# Mutating a nanobody against a Providencia hydrolase

The target is an alpha/beta hydrolase family protein from Providencia, possibly a single domain of it: MSKDSPLERANNYVAVLKQLKNDYQHIVLLGGSEGALVTNLIVAQENFITASVALNVGGQYFINDVLYSIENNTPKEEIANSKEGFEQFAEAVKQKQLNNDQFVSGHGSKWWYEMLTIDNLKLIQSVKTPHLVIQTMADTNVDAHGTDNMMKQVRNTHVSYRSYQDLDHYFKDKDGQLHTEQIVTDIQHWYQTVTK

The starting binder is a nanobody: QVQLQESGGGLVEAGGSLRLSCLGSGLIFRYFNMGWFRQAPGKEREFVASITRSGSSTNYADSVKGRFTISRDNAKNTVYLQMSSLKPEDTAVYYCAGFISRDVSVWGQGTQVTVSS

Backbone model:
Amino acid sequence: MSKDSPLERANNYVAVLKQLKNDYQHIVLLGGSEGALVTNLIVAQENFITASVALNVGGQYFINDVLYSIENNTPKEEIANSKEGFEQFAEAVKQKQLNNDQFVSGHGSKWWYEMLTIDNLKLIQSVKTPHLVIQTMADTNVDAHGTDNMMKQVRNTHVSYRSYQDLDHYFKDKDGQLHTEQIVTDIQHWYQTVTK
Amino acid sequence: QVQLQESGGGLVEAGGSLRLSCLGSGLIFRYFNMGWFRQAPGKEREFVASITRSGSSTNYADSVKGRFTISRDNAKNTVYLQMSSLKPEDTAVYYCAGFISRDVSVWGQGTQVTVSS
């Protein structure tokens, strides 16, 4: 499957969705984490999607999410070195210095370049159909505070934002209890509100 | 497709020495902390040694302290593991890894080290 990059993944989904739109009155997209970025890429460029939900996508630029994850998931004595290493790696990738045959964390140069250069705020501001952004605020995989700040800059009336104070990246509270039923209920209510 | 290539493994008698090498590419090498990990049959992979990308700091598992030395030569894109006073419990597949963090990493294919009694 040609899924080596977020843009390629989004374009492949658009091709399939354009075939399906003739058979369905309503198409709703829901994506989490990297899938949320792919969802944003789709709905920033396509207007036939009825509504979309992006869960825990992170903030404006992926580098800040990675640096935040390093801060929270790396031994204290290694944090500074890891942040510096990633900053230098990211700059080299943006300058096209990652060879096409090199893979980092299973991802090639196209994936890394796109992830490190996509402006998520610009995508969200471009959406022309109902779009819900969800961020859990105990998330340590992405910069939840950075997402909060990014969403304050959004002036797009198609876009709604909800945050959940005590849930992690996977919608668990501090006791490990999963809250996905509440999230789905909130999404369903939102959907009914925006499709009336 | 091979981005980190280990060499130098083999069969060695207990008490002996062996030097592992790991060759990497420049971009993967110069921005990454490097480390060695090992996995014996039926066991989880375990940390052996690491070295920061500049070479300024090293870390070792308690089981190998004083016997193993990690070093790197950034001009040659190579990290080394000098192993001495080898024991049968050191028998494992040894993996070279580069990492910026737990989630940003690259791994070699591994080289077998067998220590006979």

Numbering is sequential along each chain, without an antibody scheme. The structures are predictions, and every verdict on binding is computed from them rather than measured.

The site combines helical surface, including the target's F86, F89 and W112, with a loop running from Q97 to S105. The nanobody's CDR1 lies against F89 and L98, CDR2 reaches E84, and CDR3 covers the aromatic patch while pairing backbones with the target's S105.

## Step 1: Y31->Q/D103->Y/V104->M

The modelled interaction gets much weaker. In the parent sequence, Y31 of CDR1 rests on the target's Q88, F89 and A92. In CDR3, D103 makes a backbone hydrogen bond to target S105, and V104 touches target F86 and W112. The variant has no reliable placement, so losing the ring at 31 is only one possible cause.

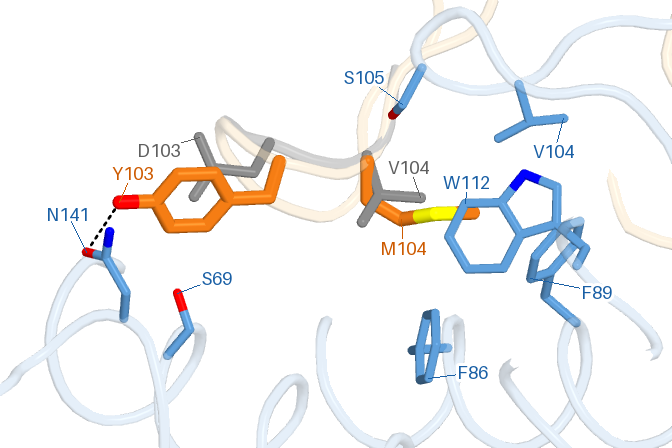
V104->M and D103->Y near target F86, S105 and W112, with old side chains gray, new ones orange and target residues blue. Each close-up shows one of several predicted models, with close polar atoms joined by dashes; a bond that most other predictions lack is treated as absent in the text.

## Step 2: I100->T/S101->M/S105->L

These CDR3 mutations are predicted to be severely damaging. The binder's I100 normally sits against target S82, F86 and F89, its S101 grazes I70, and its S105 makes the backbone pairing. Small, polar threonine may suit the phenylalanines poorly, but the new pose is too uncertain to tell.

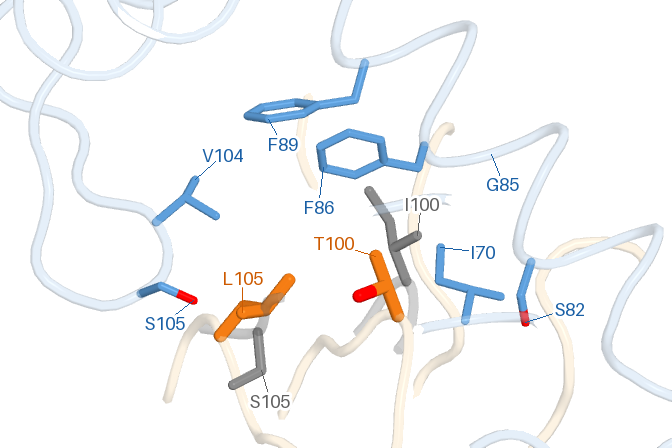
I100->T and S105->L with target F86, F89 and S105.

## Step 3: R30->F/R53->Y/S101->V

This variant is expected to be a far weaker binder. It gives up the salt bridge from CDR2's R53 to target E84, while the binder's R30 and S101 were only brushing Q97 and I70. No convincing complex emerges, and the cause stays open.

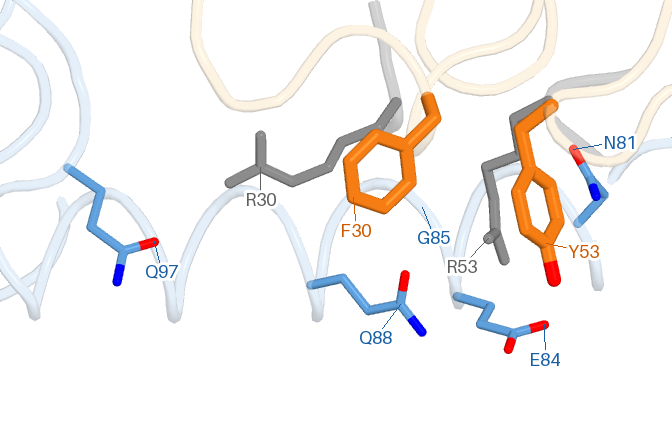
R53->Y and R30->F laid onto the earlier design's pose, near target E84 and Q97.

## Step 4: S105->Y

The modelled interaction gets stronger, and the mutation enters the parent sequence. The CDR3 tyrosine keeps the main-chain hydrogen bonds to target S105 and adds packing against it. The binder's R102 also reaches target N73. Either addition could contribute.

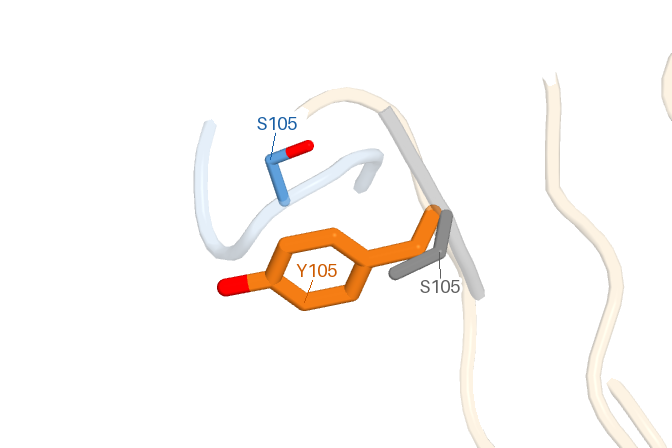
The binder's S105->Y beside target S105.

## Step 5: S57->H/I100->F/V104->I

The combination is predicted to be advantageous and is carried forward. In CDR2, H57 meets target E77, where serine had no stable partner. F100 keeps the backbone bond to target S82 and stays on F86 and F89, trading packing on S82 for G85. I104 adds target V66 to F86 and W112.

Larger nonpolar side chains plausibly fill this patch better, though no mutation is tested alone. Nearby, the binder's N33 switches its hydrogen bond from target N81 to S82, T52 gains E78 and N81, and R102 leaves N73.

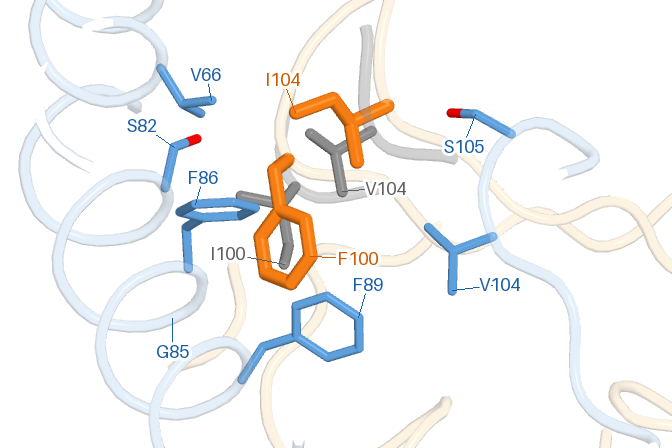
I100->F and V104->I against target V66, F86 and F89.

## Step 6: T52->V/R53->L/F99->Y

Together these are expected to enhance affinity, and all three join the parent sequence. In CDR3, F99 hardly reached target E78, whereas Y99 packs against it and forms a hydrogen bond, as a phenolic hydroxyl readily does with a carboxylate. In CDR2, V52 keeps threonine's contacts with target E78 and N81. L53 retains only packing on N81, so the E84 salt bridge appears dispensable in this combination.

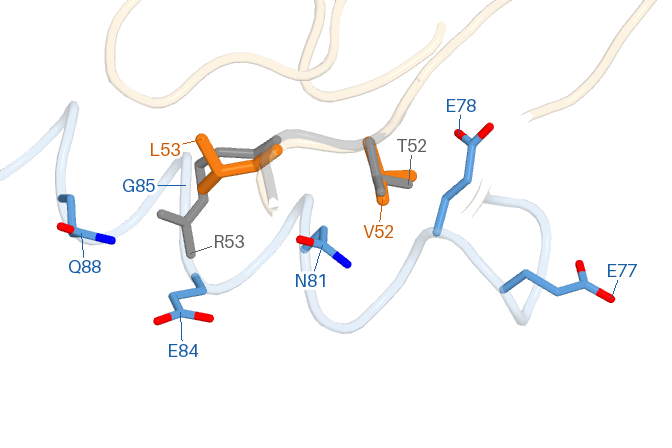
R53->L and T52->V near target E78, N81 and E84.

## Step 7: Y31->M/F32->W/F100->M

Predicted binding becomes much weaker. The binder's Y31, F32 and F100 all touch target F89, and replacing them together leaves no dependable pose. Flexible methionines and a bulkier indole may fail to reproduce the fit of the three rings.

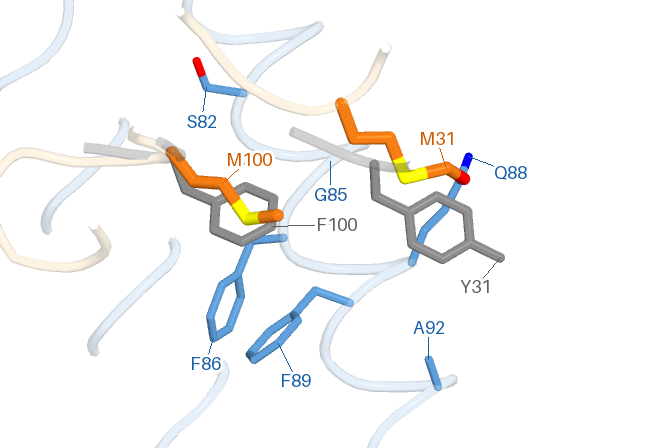
F100->M and Y31->M around target G85, F86 and F89.

## Step 8: I28->W

This CDR1 mutation is expected to reduce affinity. Isoleucine touches target Q102, and tryptophan extends to F89, L98 and V104 as well. However, the binder's neighbouring L27 loses target A92, Q97 and L98. The indole seems to gain its contacts by displacing a better-fitting leucine.

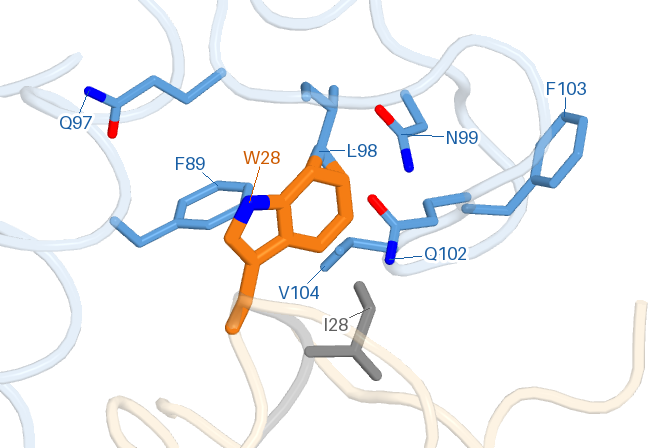
I28->W among target F89, L98, Q102 and V104.

## Step 9: L27->W/F32->L/S101->Y

The prediction is for a much weaker binder. In the parent sequence, CDR1's L27 nestles against target A92, Q97 and L98, and F32 against target F89 and V104. The binder's S101 lies at the margin, by I70 and T74. Crowding or the lost ring could be responsible, but the variant cannot be placed with confidence.

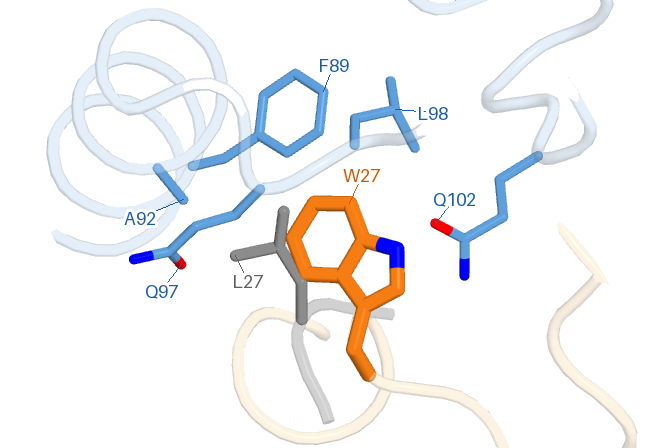
L27->W near target A92, Q97 and L98.

## Step 10: Y105->T

The substitution is predicted to be tolerated, with essentially no change, and the parent sequence keeps tyrosine. Threonine makes the same backbone bonds to target S105, so this CDR3 position evidently does not need a ring. The contacts do not explain why threonine matches tyrosine when serine fell short earlier.

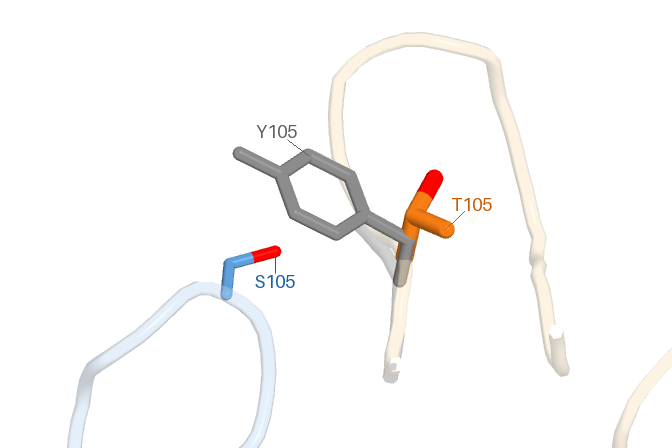
The binder's Y105->T beside target S105.

## Step 11: L27->V/Y31->F/V106->P

The modelled interaction weakens. The shorter V27 holds only target L98, giving up A92 and Q97, while F31 shifts from target G85 to A92. In CDR3, P106 loses valine's contact with target V104, and the binder's F32 also leaves F89. New hydrogen bonds to target N73, T74 and E78 apparently do not compensate for the lost packing.

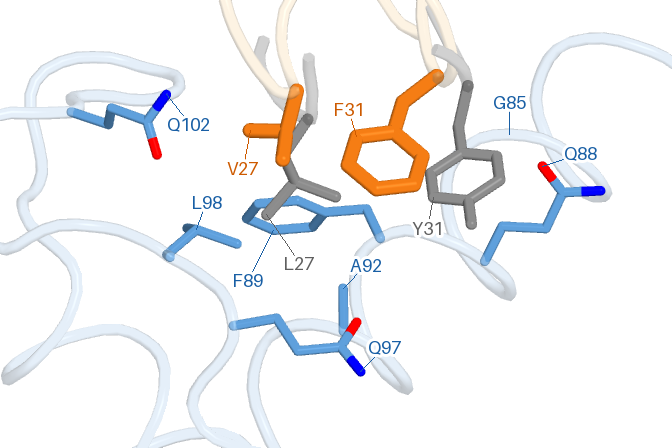
Y31->F and L27->V near target F89, A92 and L98.

## Step 12: F32->I

This single CDR1 change is predicted to be damaging. Phenylalanine spans target F89 and V104, whereas isoleucine makes no lasting contact. The binder's I28 takes over both partners but leaves Q102, and L27 loses A92. Hydrophobicity alone seems insufficient here, and the ring's reach and shape probably matter.

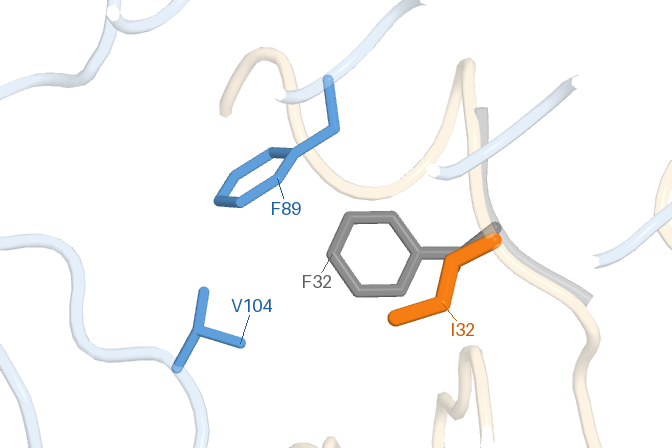
F32->I beside target F89 and V104.

## Step 13: L27->E/Y31->F/L53->W

The variant is expected to bind more weakly. E27 loses all of leucine's packing, consistent with a charge fitting poorly beside target A92 and L98, and F31 no longer touches target F89. In CDR2, W53 hydrogen-bonds to target N81 and spreads over E84 and G85, but any benefit appears outweighed by the CDR1 losses.

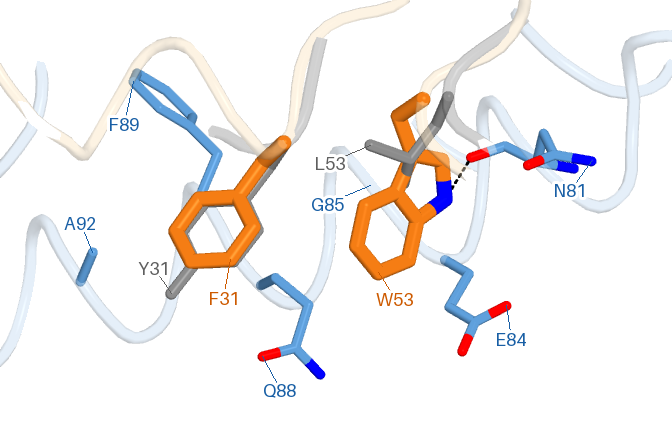
Y31->F and L53->W along target N81, E84, G85 and F89.

## Step 14: L53->M/S54->Y/D103->S

Predicted affinity stays about level, so the parent sequence is retained. In CDR2, M53 moves from target N81 to E84 and G85. Y54 keeps the backbone bond to N81 but exchanges serine's other hydrogen bond for one to E84. In CDR3, S103 preserves the backbone bond to target S105, which needs no aspartate side chain.

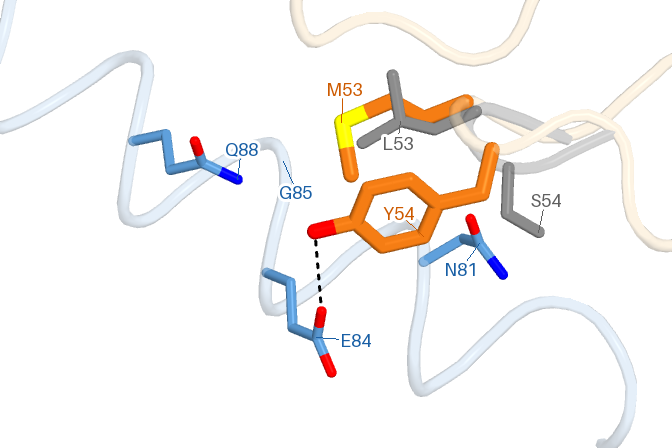
L53->M and S54->Y near target N81, E84 and G85.

## Step 15: Y31->F/Y99->L/I104->D

A large loss of affinity is predicted, and no credible pose remains. Leucine cannot supply Y99's side-chain hydrogen bond to target E78, and aspartate brings a charge to the position facing target V66, F86 and W112. Both are likely liabilities, though neither can be separated from the hydroxyl lost at binder position 31.

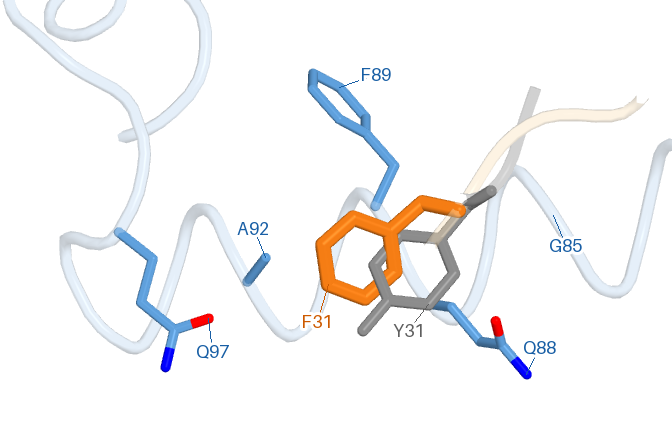
Y31->F near target G85, Q88 and F89.

## Step 16: Y31->N/V52->S/L53->R

These mutations are expected to give a weaker binder. N31 still touches target G85, Q88 and F89, but with a smaller, polar side chain, and S52 loses target E78. R53 restores the salt bridge to target E84 and hydrogen-bonds to Q88. Meanwhile the binder's L27 and I28 shed contacts, suggesting that the polar gains fail to offset a loosened CDR1.

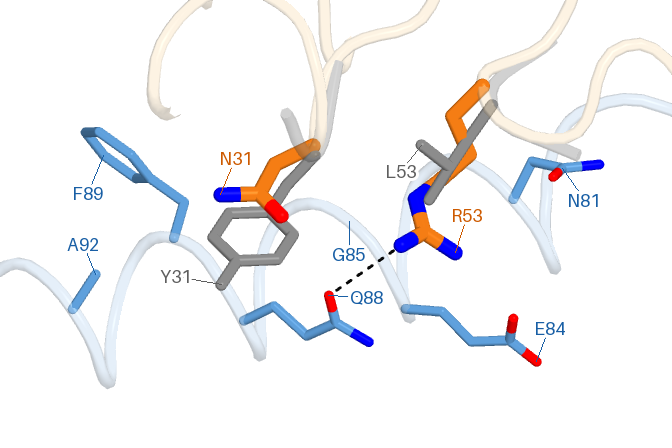
Y31->N and L53->R near target E84, Q88 and F89.

## What the target wants

The best design comes from step 6 and is expected to be a much stronger binder than the start, with a confidently predicted interface. It carries T52->V/R53->L/S57->H/F99->Y/I100->F/V104->I/S105->Y.

Its sequence is: QVQLQESGGGLVEAGGSLRLSCLGSGLIFRYFNMGWFRQAPGKEREFVASIVLSGSHTNYADSVKGRFTISRDNAKNTVYLQMSSLKPEDTAVYYCAGYFSRDIYVWGQGTQVTVSS

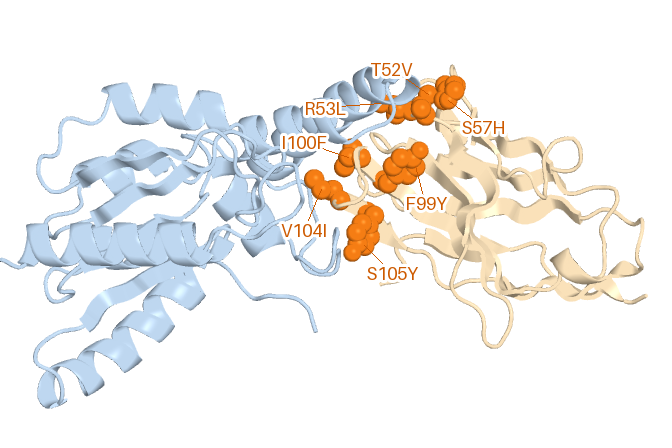
The final complex, with the target pale blue, the binder pale orange and side chains that differ from the start as orange spheres.

The predictions favor a nonpolar core, with binder Y31, F32 and F100 around target F89, I104 against V66, F86 and W112, and L27 beside L98. Direct evidence is strongest for the ring at 32. Every variant replacing Y31 or L27 fares worse, but always with other mutations present.

At the rim, they favor a hydrogen-bonding tyrosine at binder position 99 facing target E78, with V52 and H57 packing on the same helix. Binder positions 103 and 105 work mainly through backbone bonds to target S105, and 105 accepts tyrosine or threonine. Positions 53 and 54 allow some variation, and a salt bridge to target E84 is optional.

The predictions argue against tryptophan at binder position 28 and, less directly, against charge at 27 or 104. Extra contacts are a poor trade when they disturb the packing of CDR1.